# Designing a nanobody against acylphosphatase

Acylphosphatase is a small enzyme that hydrolyzes acyl phosphates. The site considered here combined a helical surface with a neighboring strand, and mixed acidic side chains with valines and a histidine.

Target sequence: MSDRTRAHVYVTGRVQGVFFRATTRDTAREEGADGWVKNLDDGRVEAVFEGPSAVVEAMVEFCHEGSPQARVEDVEVTEEDPEGIEGFEIRR

Starting nanobody: QVQLVESGGALVQPGGSLRLSCAASGFTVSEYYMRWYRQAPGKEREWVAGMIGRHSLTSYEDSVKGRFTISRDDARNTVYLQMNSLKPEDTAVYYCNVWVDGNYWGQGTQVTVSS

Backbone model:
Amino acid sequence: MSDRTRAHVYVTGRVQGVFFRATTRDTAREEGADGWVKNLDDGRVEAVFEGPSAVVEAMVEFCHEGSPQARVEDVEVTEEDPEGIEGFEIRR
Amino acid sequence: QVQLVESGGALVQPGGSLRLSCAASGFTVSEYYMRWYRQAPGKEREWVAGMIGRHSLTSYEDSVKGRFTISRDDARNTVYLQMNSLKPEDTAVYYCNVWVDGNYWGQGTQVTVSS
């Protein structure tokens, strides 16, 4: 409870059509992060990660690298108050 | 107005240590995602480390994990990059970066690791 954090992330670059969302979901589930990931109409990927600080840190690190075929140019992060999301899903 | 000023770059021998500073003005460093990037000659600028929020969430590029530490001093509105076990491959201009209402960069500080 007291160590639960939430990061809201926007990823810019060659990040759509390269399995970024699927890789994010798999990584989040492995790390134990709650939240979601989706493609935006402007070509960015948007994600939210909730969980213990170490888990959220790992997911932000992942976003800087992305999936094997991705080319990440920028990652913007905002800290938010946790909303109690359970599980990690791709949103459409 | 947002400004970032890096300092602390120097010539050091392999295995040495340096601490870089990024003095910030025009915003509060603890409210934003503060980042360090570096650019080696002939290469694209690459992300090195980042820190966000009141929980001081930190993230590192794989090649610097365990050797570099990002930290901050909220009273001085300054972000640091402690670099230990320096290697020739760490030679680069190091930049501090933040997005506030646009993308802002400092002027950079040169780190050279050479015998």

Residues are numbered sequentially along each chain, not by an antibody scheme. All structures and binding outcomes below were computed, not measured.

The starting nanobody met the target's helical residues, including Glu57, Glu61 and His64, and the strand from Asp74 to Glu79, using its three complementarity-determining regions (CDRs) and part of its framework. Each mutant was made from the best design so far, called the incumbent, and compared with it.

## The CDR1 and CDR2 contacts

When edited by R35D, the nanobody was predicted to bind far less strongly. Its Arg35, in CDR1, had formed salt bridges with target Asp74 and Glu76 and a hydrogen bond to the Val75 backbone. The mutant had no reliable placement, plausibly because aspartate brought negative charge to an acidic patch.

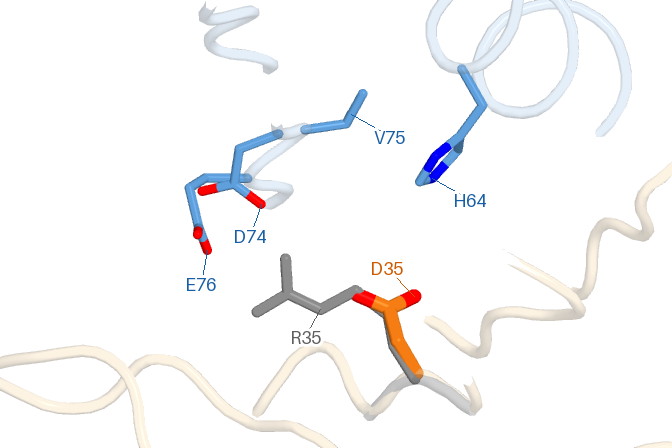
R35D laid onto the earlier pose near target Asp74, Val75 and Glu76, with the old side chain gray, the new one orange and the target blue. The close-ups each come from a single predicted structure, whose polar contacts are dashed; the discussion ignores those that don't recur across predictions.

Incorporating S59R greatly reduced predicted affinity. Ser59, in CDR2, had hydrogen-bonded to the backbone of target Glu57 and rested against Glu61. Arginine complemented these glutamates in charge, yet the model found no convincing complex, perhaps for lack of room.

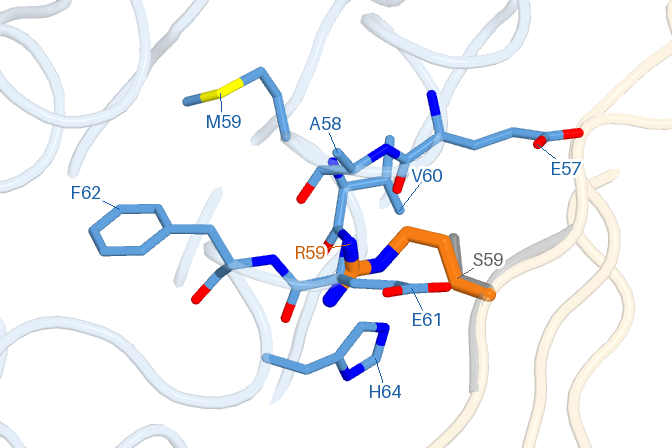
S59R laid onto the earlier pose near target Glu57, Val60 and Glu61.

The Y33F mutant was a far weaker binder than the incumbent in the prediction. Tyr33, in CDR1, had hydrogen-bonded to target His64 while lying against it, Val75 and Val77. Phenylalanine lacks only the hydroxyl, so the loss of a dependable pose suggested that this group mattered.

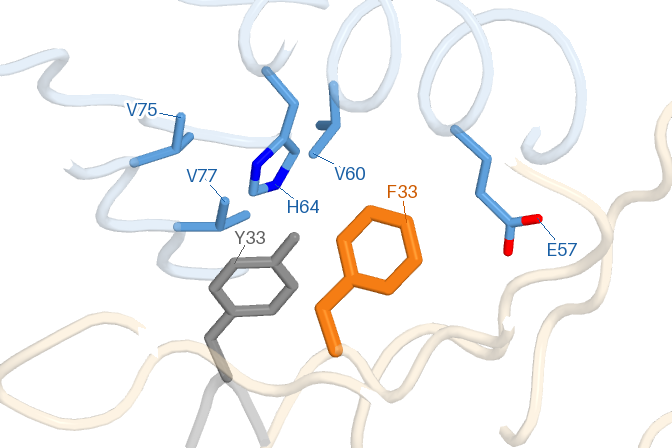
Y33F with target His64, Val75 and Val77.

With R54K and S59K together, binding was expected to be much weaker. Arg54, in CDR2, had made a salt bridge with target Asp81 and a backbone hydrogen bond to Glu79. The mutant's placement was uncertain. A long side chain again replaced Ser59, but either substitution could have been responsible.

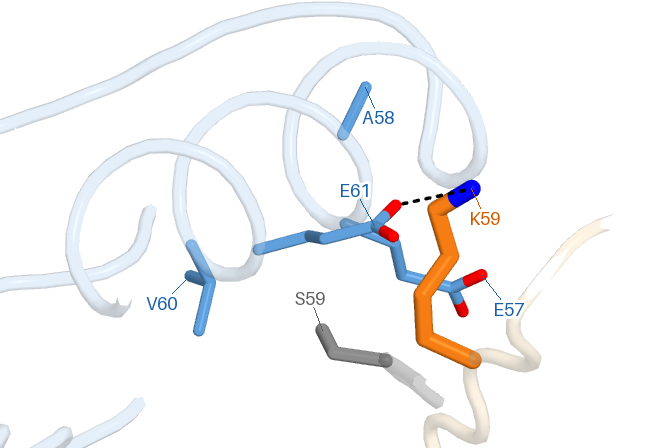
S59K with target Glu57, Val60 and Glu61.

Introducing G53D sharply lowered computed affinity. Gly53, in CDR2, had only grazed target Glu79. Aspartate put a like charge beside that residue, and the hydrogen bond from Ser59 to the target's Glu57 backbone disappeared. Repulsion may have contributed, as may the loss of glycine's flexibility.

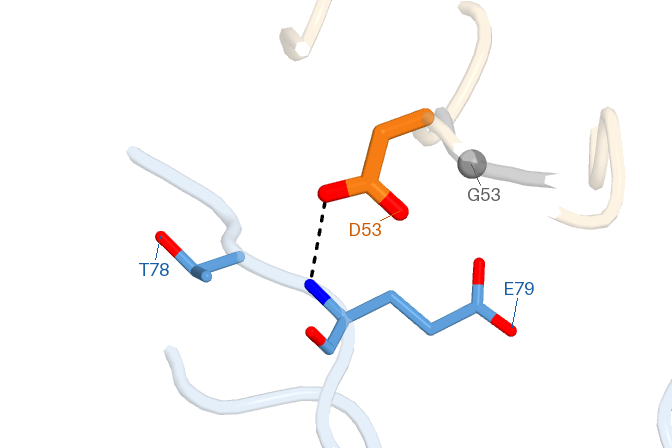
G53D with target Thr78 and Glu79.

The mutant combining Y33F and H55D was modelled as much the weaker binder, and its pose was unresolved. His55, in CDR2, had touched target Thr5 and Glu79 and hydrogen-bonded to the latter. Aspartate seemed a poor partner for Glu79, but Y33F alone had been damaging enough to obscure its effect.

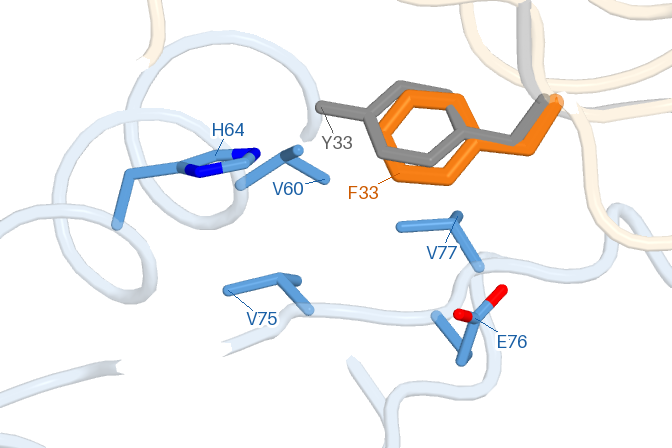
Y33F laid onto the earlier pose near target His64, Val75 and Val77.

Edited by I52H and R54S, the nanobody was predicted to bind far more weakly. Ile52, in CDR2, had made a nonpolar contact with target Val77. The pair made this position more polar and removed the charge that met target Asp81. No credible complex emerged, and the effects could not be separated.

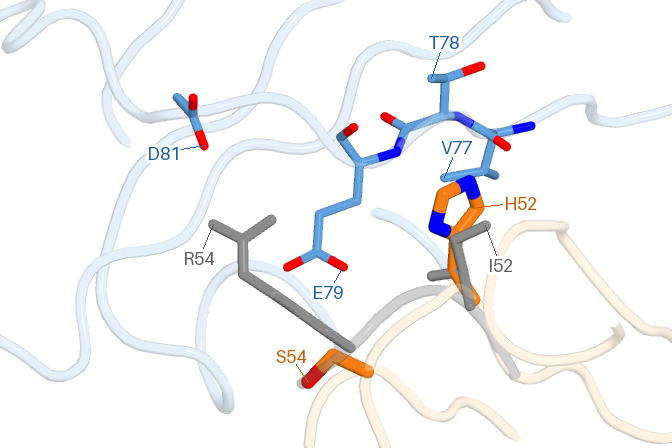
I52H and R54S laid onto the earlier pose near target Val77, Glu79 and Asp81.

Incorporating Y33M caused a large fall in predicted affinity and left no trustworthy pose. Methionine could in principle suit the target's Val75 and Val77, but it offered neither tyrosine's flat ring nor its hydroxyl for His64.

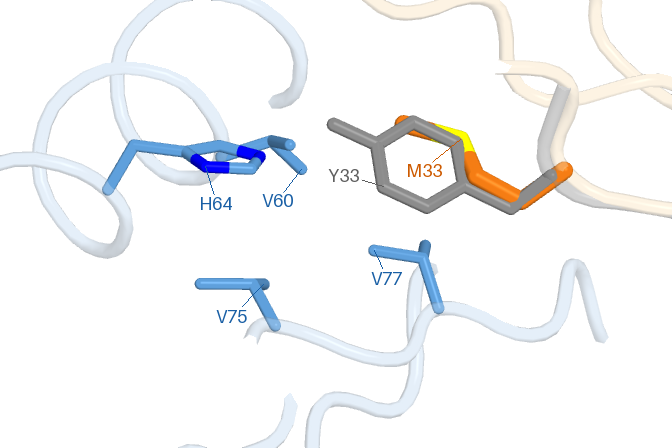
Y33M laid onto the earlier pose near target His64, Val75 and Val77.

The G53P mutant was computed to be a far weaker binder. Like glycine, proline only brushed target Glu79. Binder Ile52 gained contact with target Val60 and Glu79, and Arg54 with Glu79, while Ser59 lost its hydrogen bond. These contacts did not readily explain the drop. Since both aspartate and proline had fared badly, the loop may have needed glycine's small size or backbone freedom.

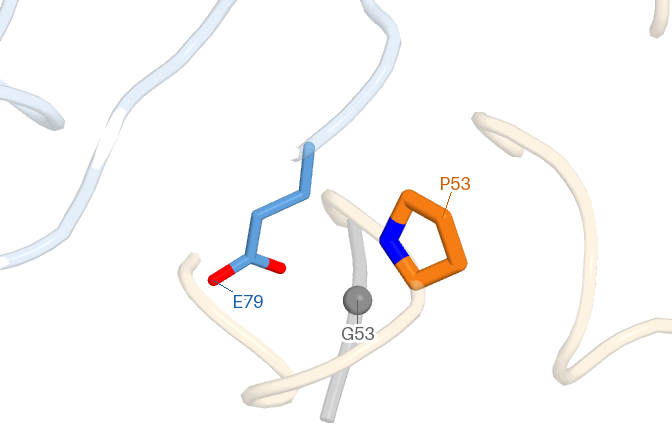
G53P with target Glu79.

With Y33H, the nanobody was expected to bind much less strongly, and the model could not place it with confidence. Histidine is aromatic and can form hydrogen bonds, but it was probably too short to reproduce tyrosine's contacts with target His64 and the valines.

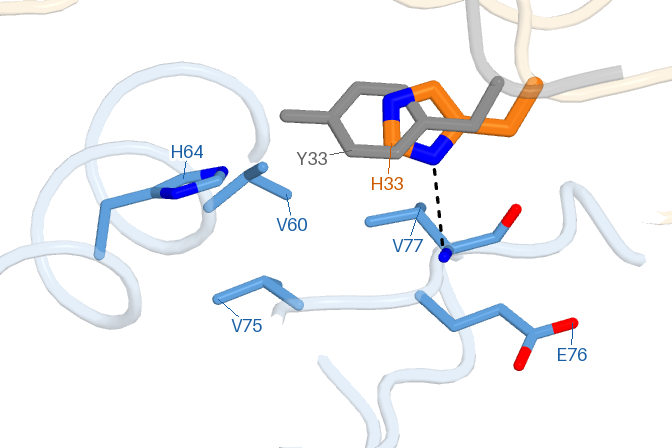
Y33H with target His64, Val75 and Val77.

Introducing S56N left predicted affinity essentially unchanged, so the incumbent was retained. Both serine and asparagine at this CDR2 position made only glancing contact with target Glu57, which probably left little to gain or lose.

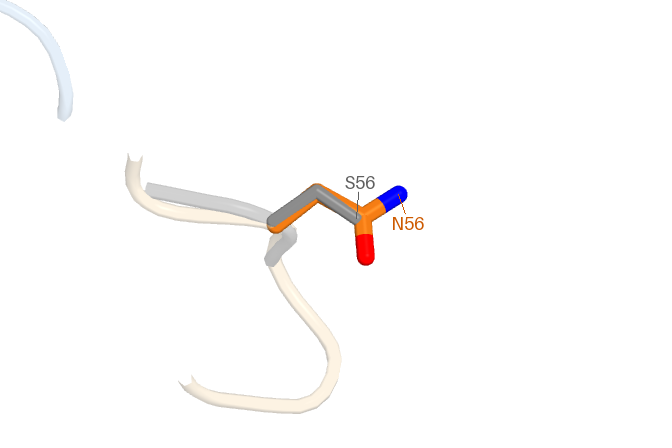
S56N, with no target residue close enough to be drawn.

The Y33L mutant was a far weaker binder in the model, with no settled pose. Leucine was hydrophobic enough for the target's valines, but its side chain could not replace tyrosine's hydrogen bond to His64.

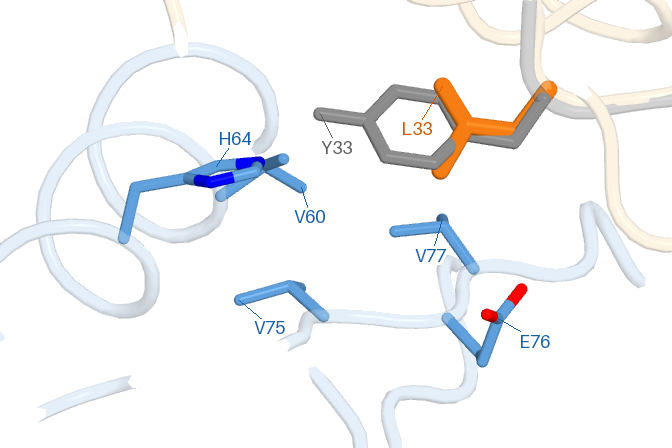
Y33L laid onto the earlier pose near target His64, Val75 and Val77.

When edited by I52L, the nanobody was predicted to bind about as strongly as before. Leucine kept the contact with target Val77 and also reached Thr78 and Glu79, while binder His55 gained a backbone hydrogen bond to Glu79. The extra contacts brought no evident advantage, and the starting design remained the incumbent.

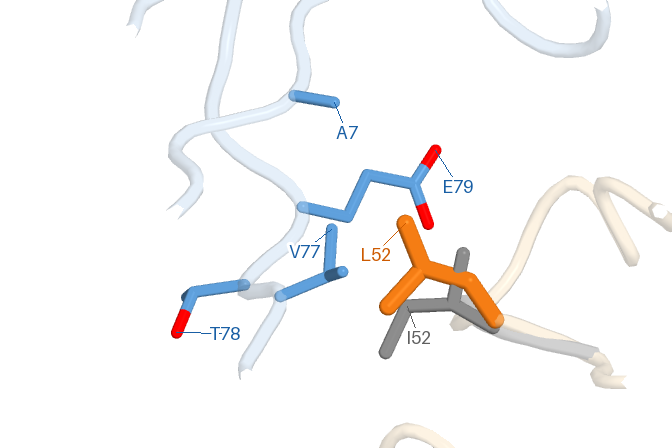
I52L with target Val77, Thr78 and Glu79.

## CDR3 and the flanking CDR2 backbone

Incorporating T58Y and N103H raised predicted affinity, and this mutant became the incumbent. In CDR2, Tyr58 kept threonine's backbone hydrogen bond to target Glu57, although neighboring Ser59 lost its own. In CDR3, Asn103 had made no persistent contact, whereas histidine hydrogen-bonded to target Asp74. That bond was a plausible source of the gain, but neither substitution was tested alone.

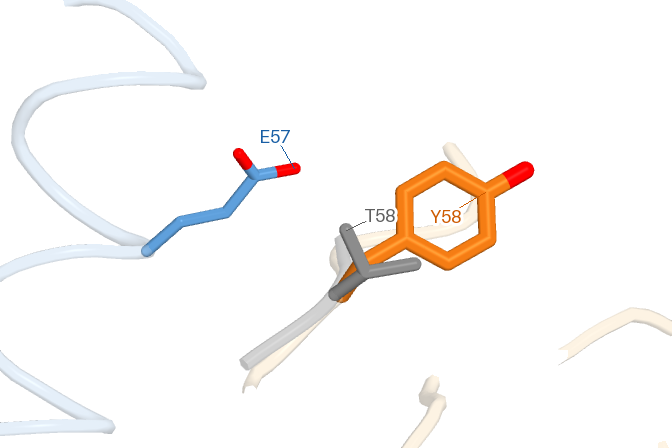
T58Y with target Glu57.

The W99N mutant, built from this new incumbent, was predicted to be the stronger binder and replaced it. Trp99, in CDR3, had simply lain against target Glu76. Asparagine preserved that contact and added a hydrogen bond, suggesting that a compact amide suited the carboxylate better than a bulky indole.

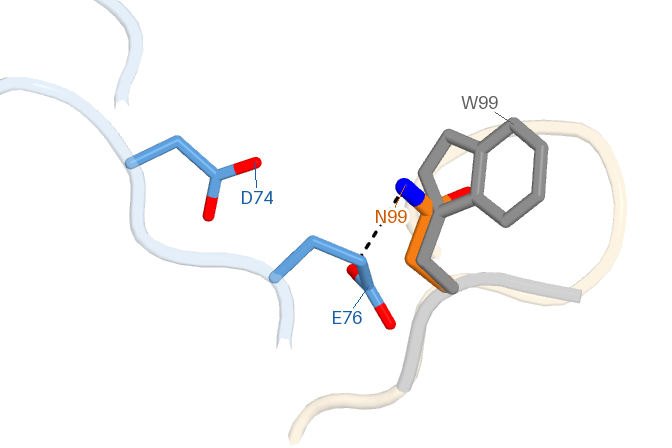
W99N with target Asp74 and Glu76.

## The residues facing the target's valines

Edited by Y33E and Y58F, the incumbent was expected to bind far less strongly. Glu33 touched target Val77 and hydrogen-bonded to its backbone, but gave up tyrosine's contacts with His64 and Val75. Phe58 retained the backbone bond to target Glu57. Although binder Ile52 gained contact with Thr78, Arg35 lost its salt bridge to Glu76, Asn99 its packing against Glu76, and Trp47 its packing against Glu61. The earlier results made Y33E the likelier cause, though it was not isolated.

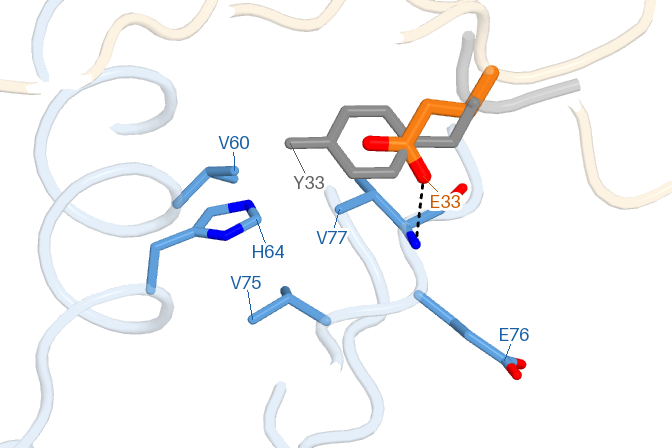
Y33E with target His64, Val75 and Val77.

Introducing Y33L alone into the current incumbent again cut predicted affinity severely and gave no reliable pose. The substitutions acquired elsewhere apparently could not compensate for losing tyrosine's fit against target His64, Val75 and Val77.

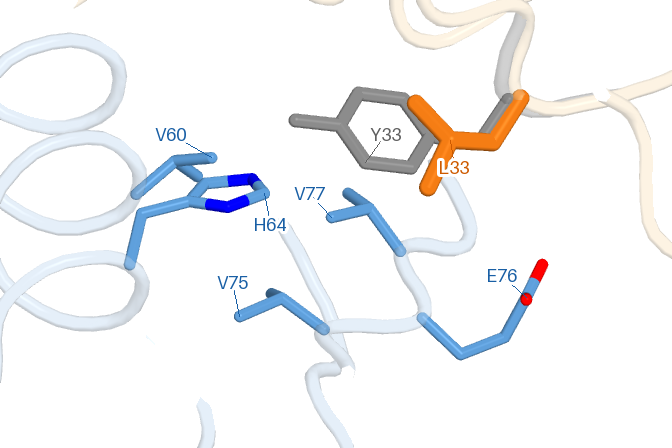
Y33L laid onto the incumbent's pose near target His64, Val75 and Val77.

The I52V mutant was computed to be the stronger binder and became the incumbent. Valine maintained isoleucine's contact with target Val77, and binder Tyr33 gained contact with Glu76. The smaller side chain may have let Tyr33 settle against the strand, an adjustment not seen with leucine.

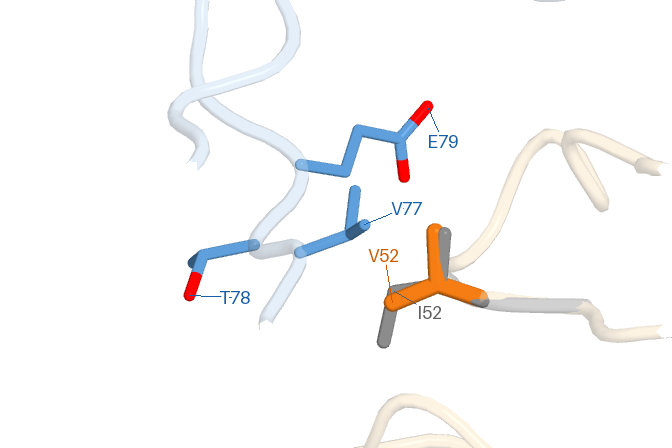
I52V with target Val77, Thr78 and Glu79.

## The interface as a whole

The best design carried I52V, T58Y, W99N and N103H. It had a confidently modelled interface and was predicted to bind far more strongly than the starting nanobody.

Final nanobody: QVQLVESGGALVQPGGSLRLSCAASGFTVSEYYMRWYRQAPGKEREWVAGMVGRHSLYSYEDSVKGRFTISRDDARNTVYLQMNSLKPEDTAVYYCNVNVDGHYWGQGTQVTVSS

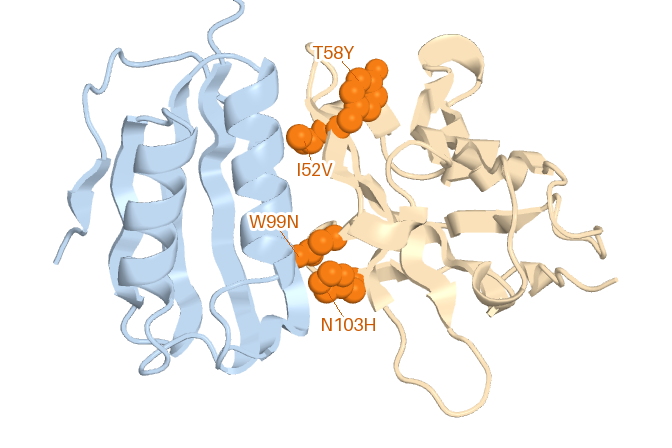
The final complex, with the target pale blue, the binder pale orange and the side chains that differ from the start as orange spheres.

The predictions favored a binder with tyrosine at position 33, its ring against the target's valines and its hydroxyl available to His64. They also favored positive charge or hydrogen-bond donors facing the acidic strand: Arg35 at target Asp74 and Glu76, Asn99 at Glu76 and, less certainly, His103 at Asp74. Opposite target Val77, a small aliphatic residue served best at position 52.

In the final model, binder Arg54 and His55 held target Glu79. Along the helix, the backbones of binder Tyr58 and Tyr60 bonded to Glu57 and Glu61, Lys65 paired with Glu61, and Trp47 and Leu57 supplied packing. Many of these contacts were never varied individually.

The predictions argued against replacing the binder's Tyr33 or Gly53, placing acidic side chains beside the target's carboxylates, or putting a long basic residue at position 59. Complementary charge and additional contacts were not sufficient in themselves; this surface appeared to want side chains that also fitted the available space.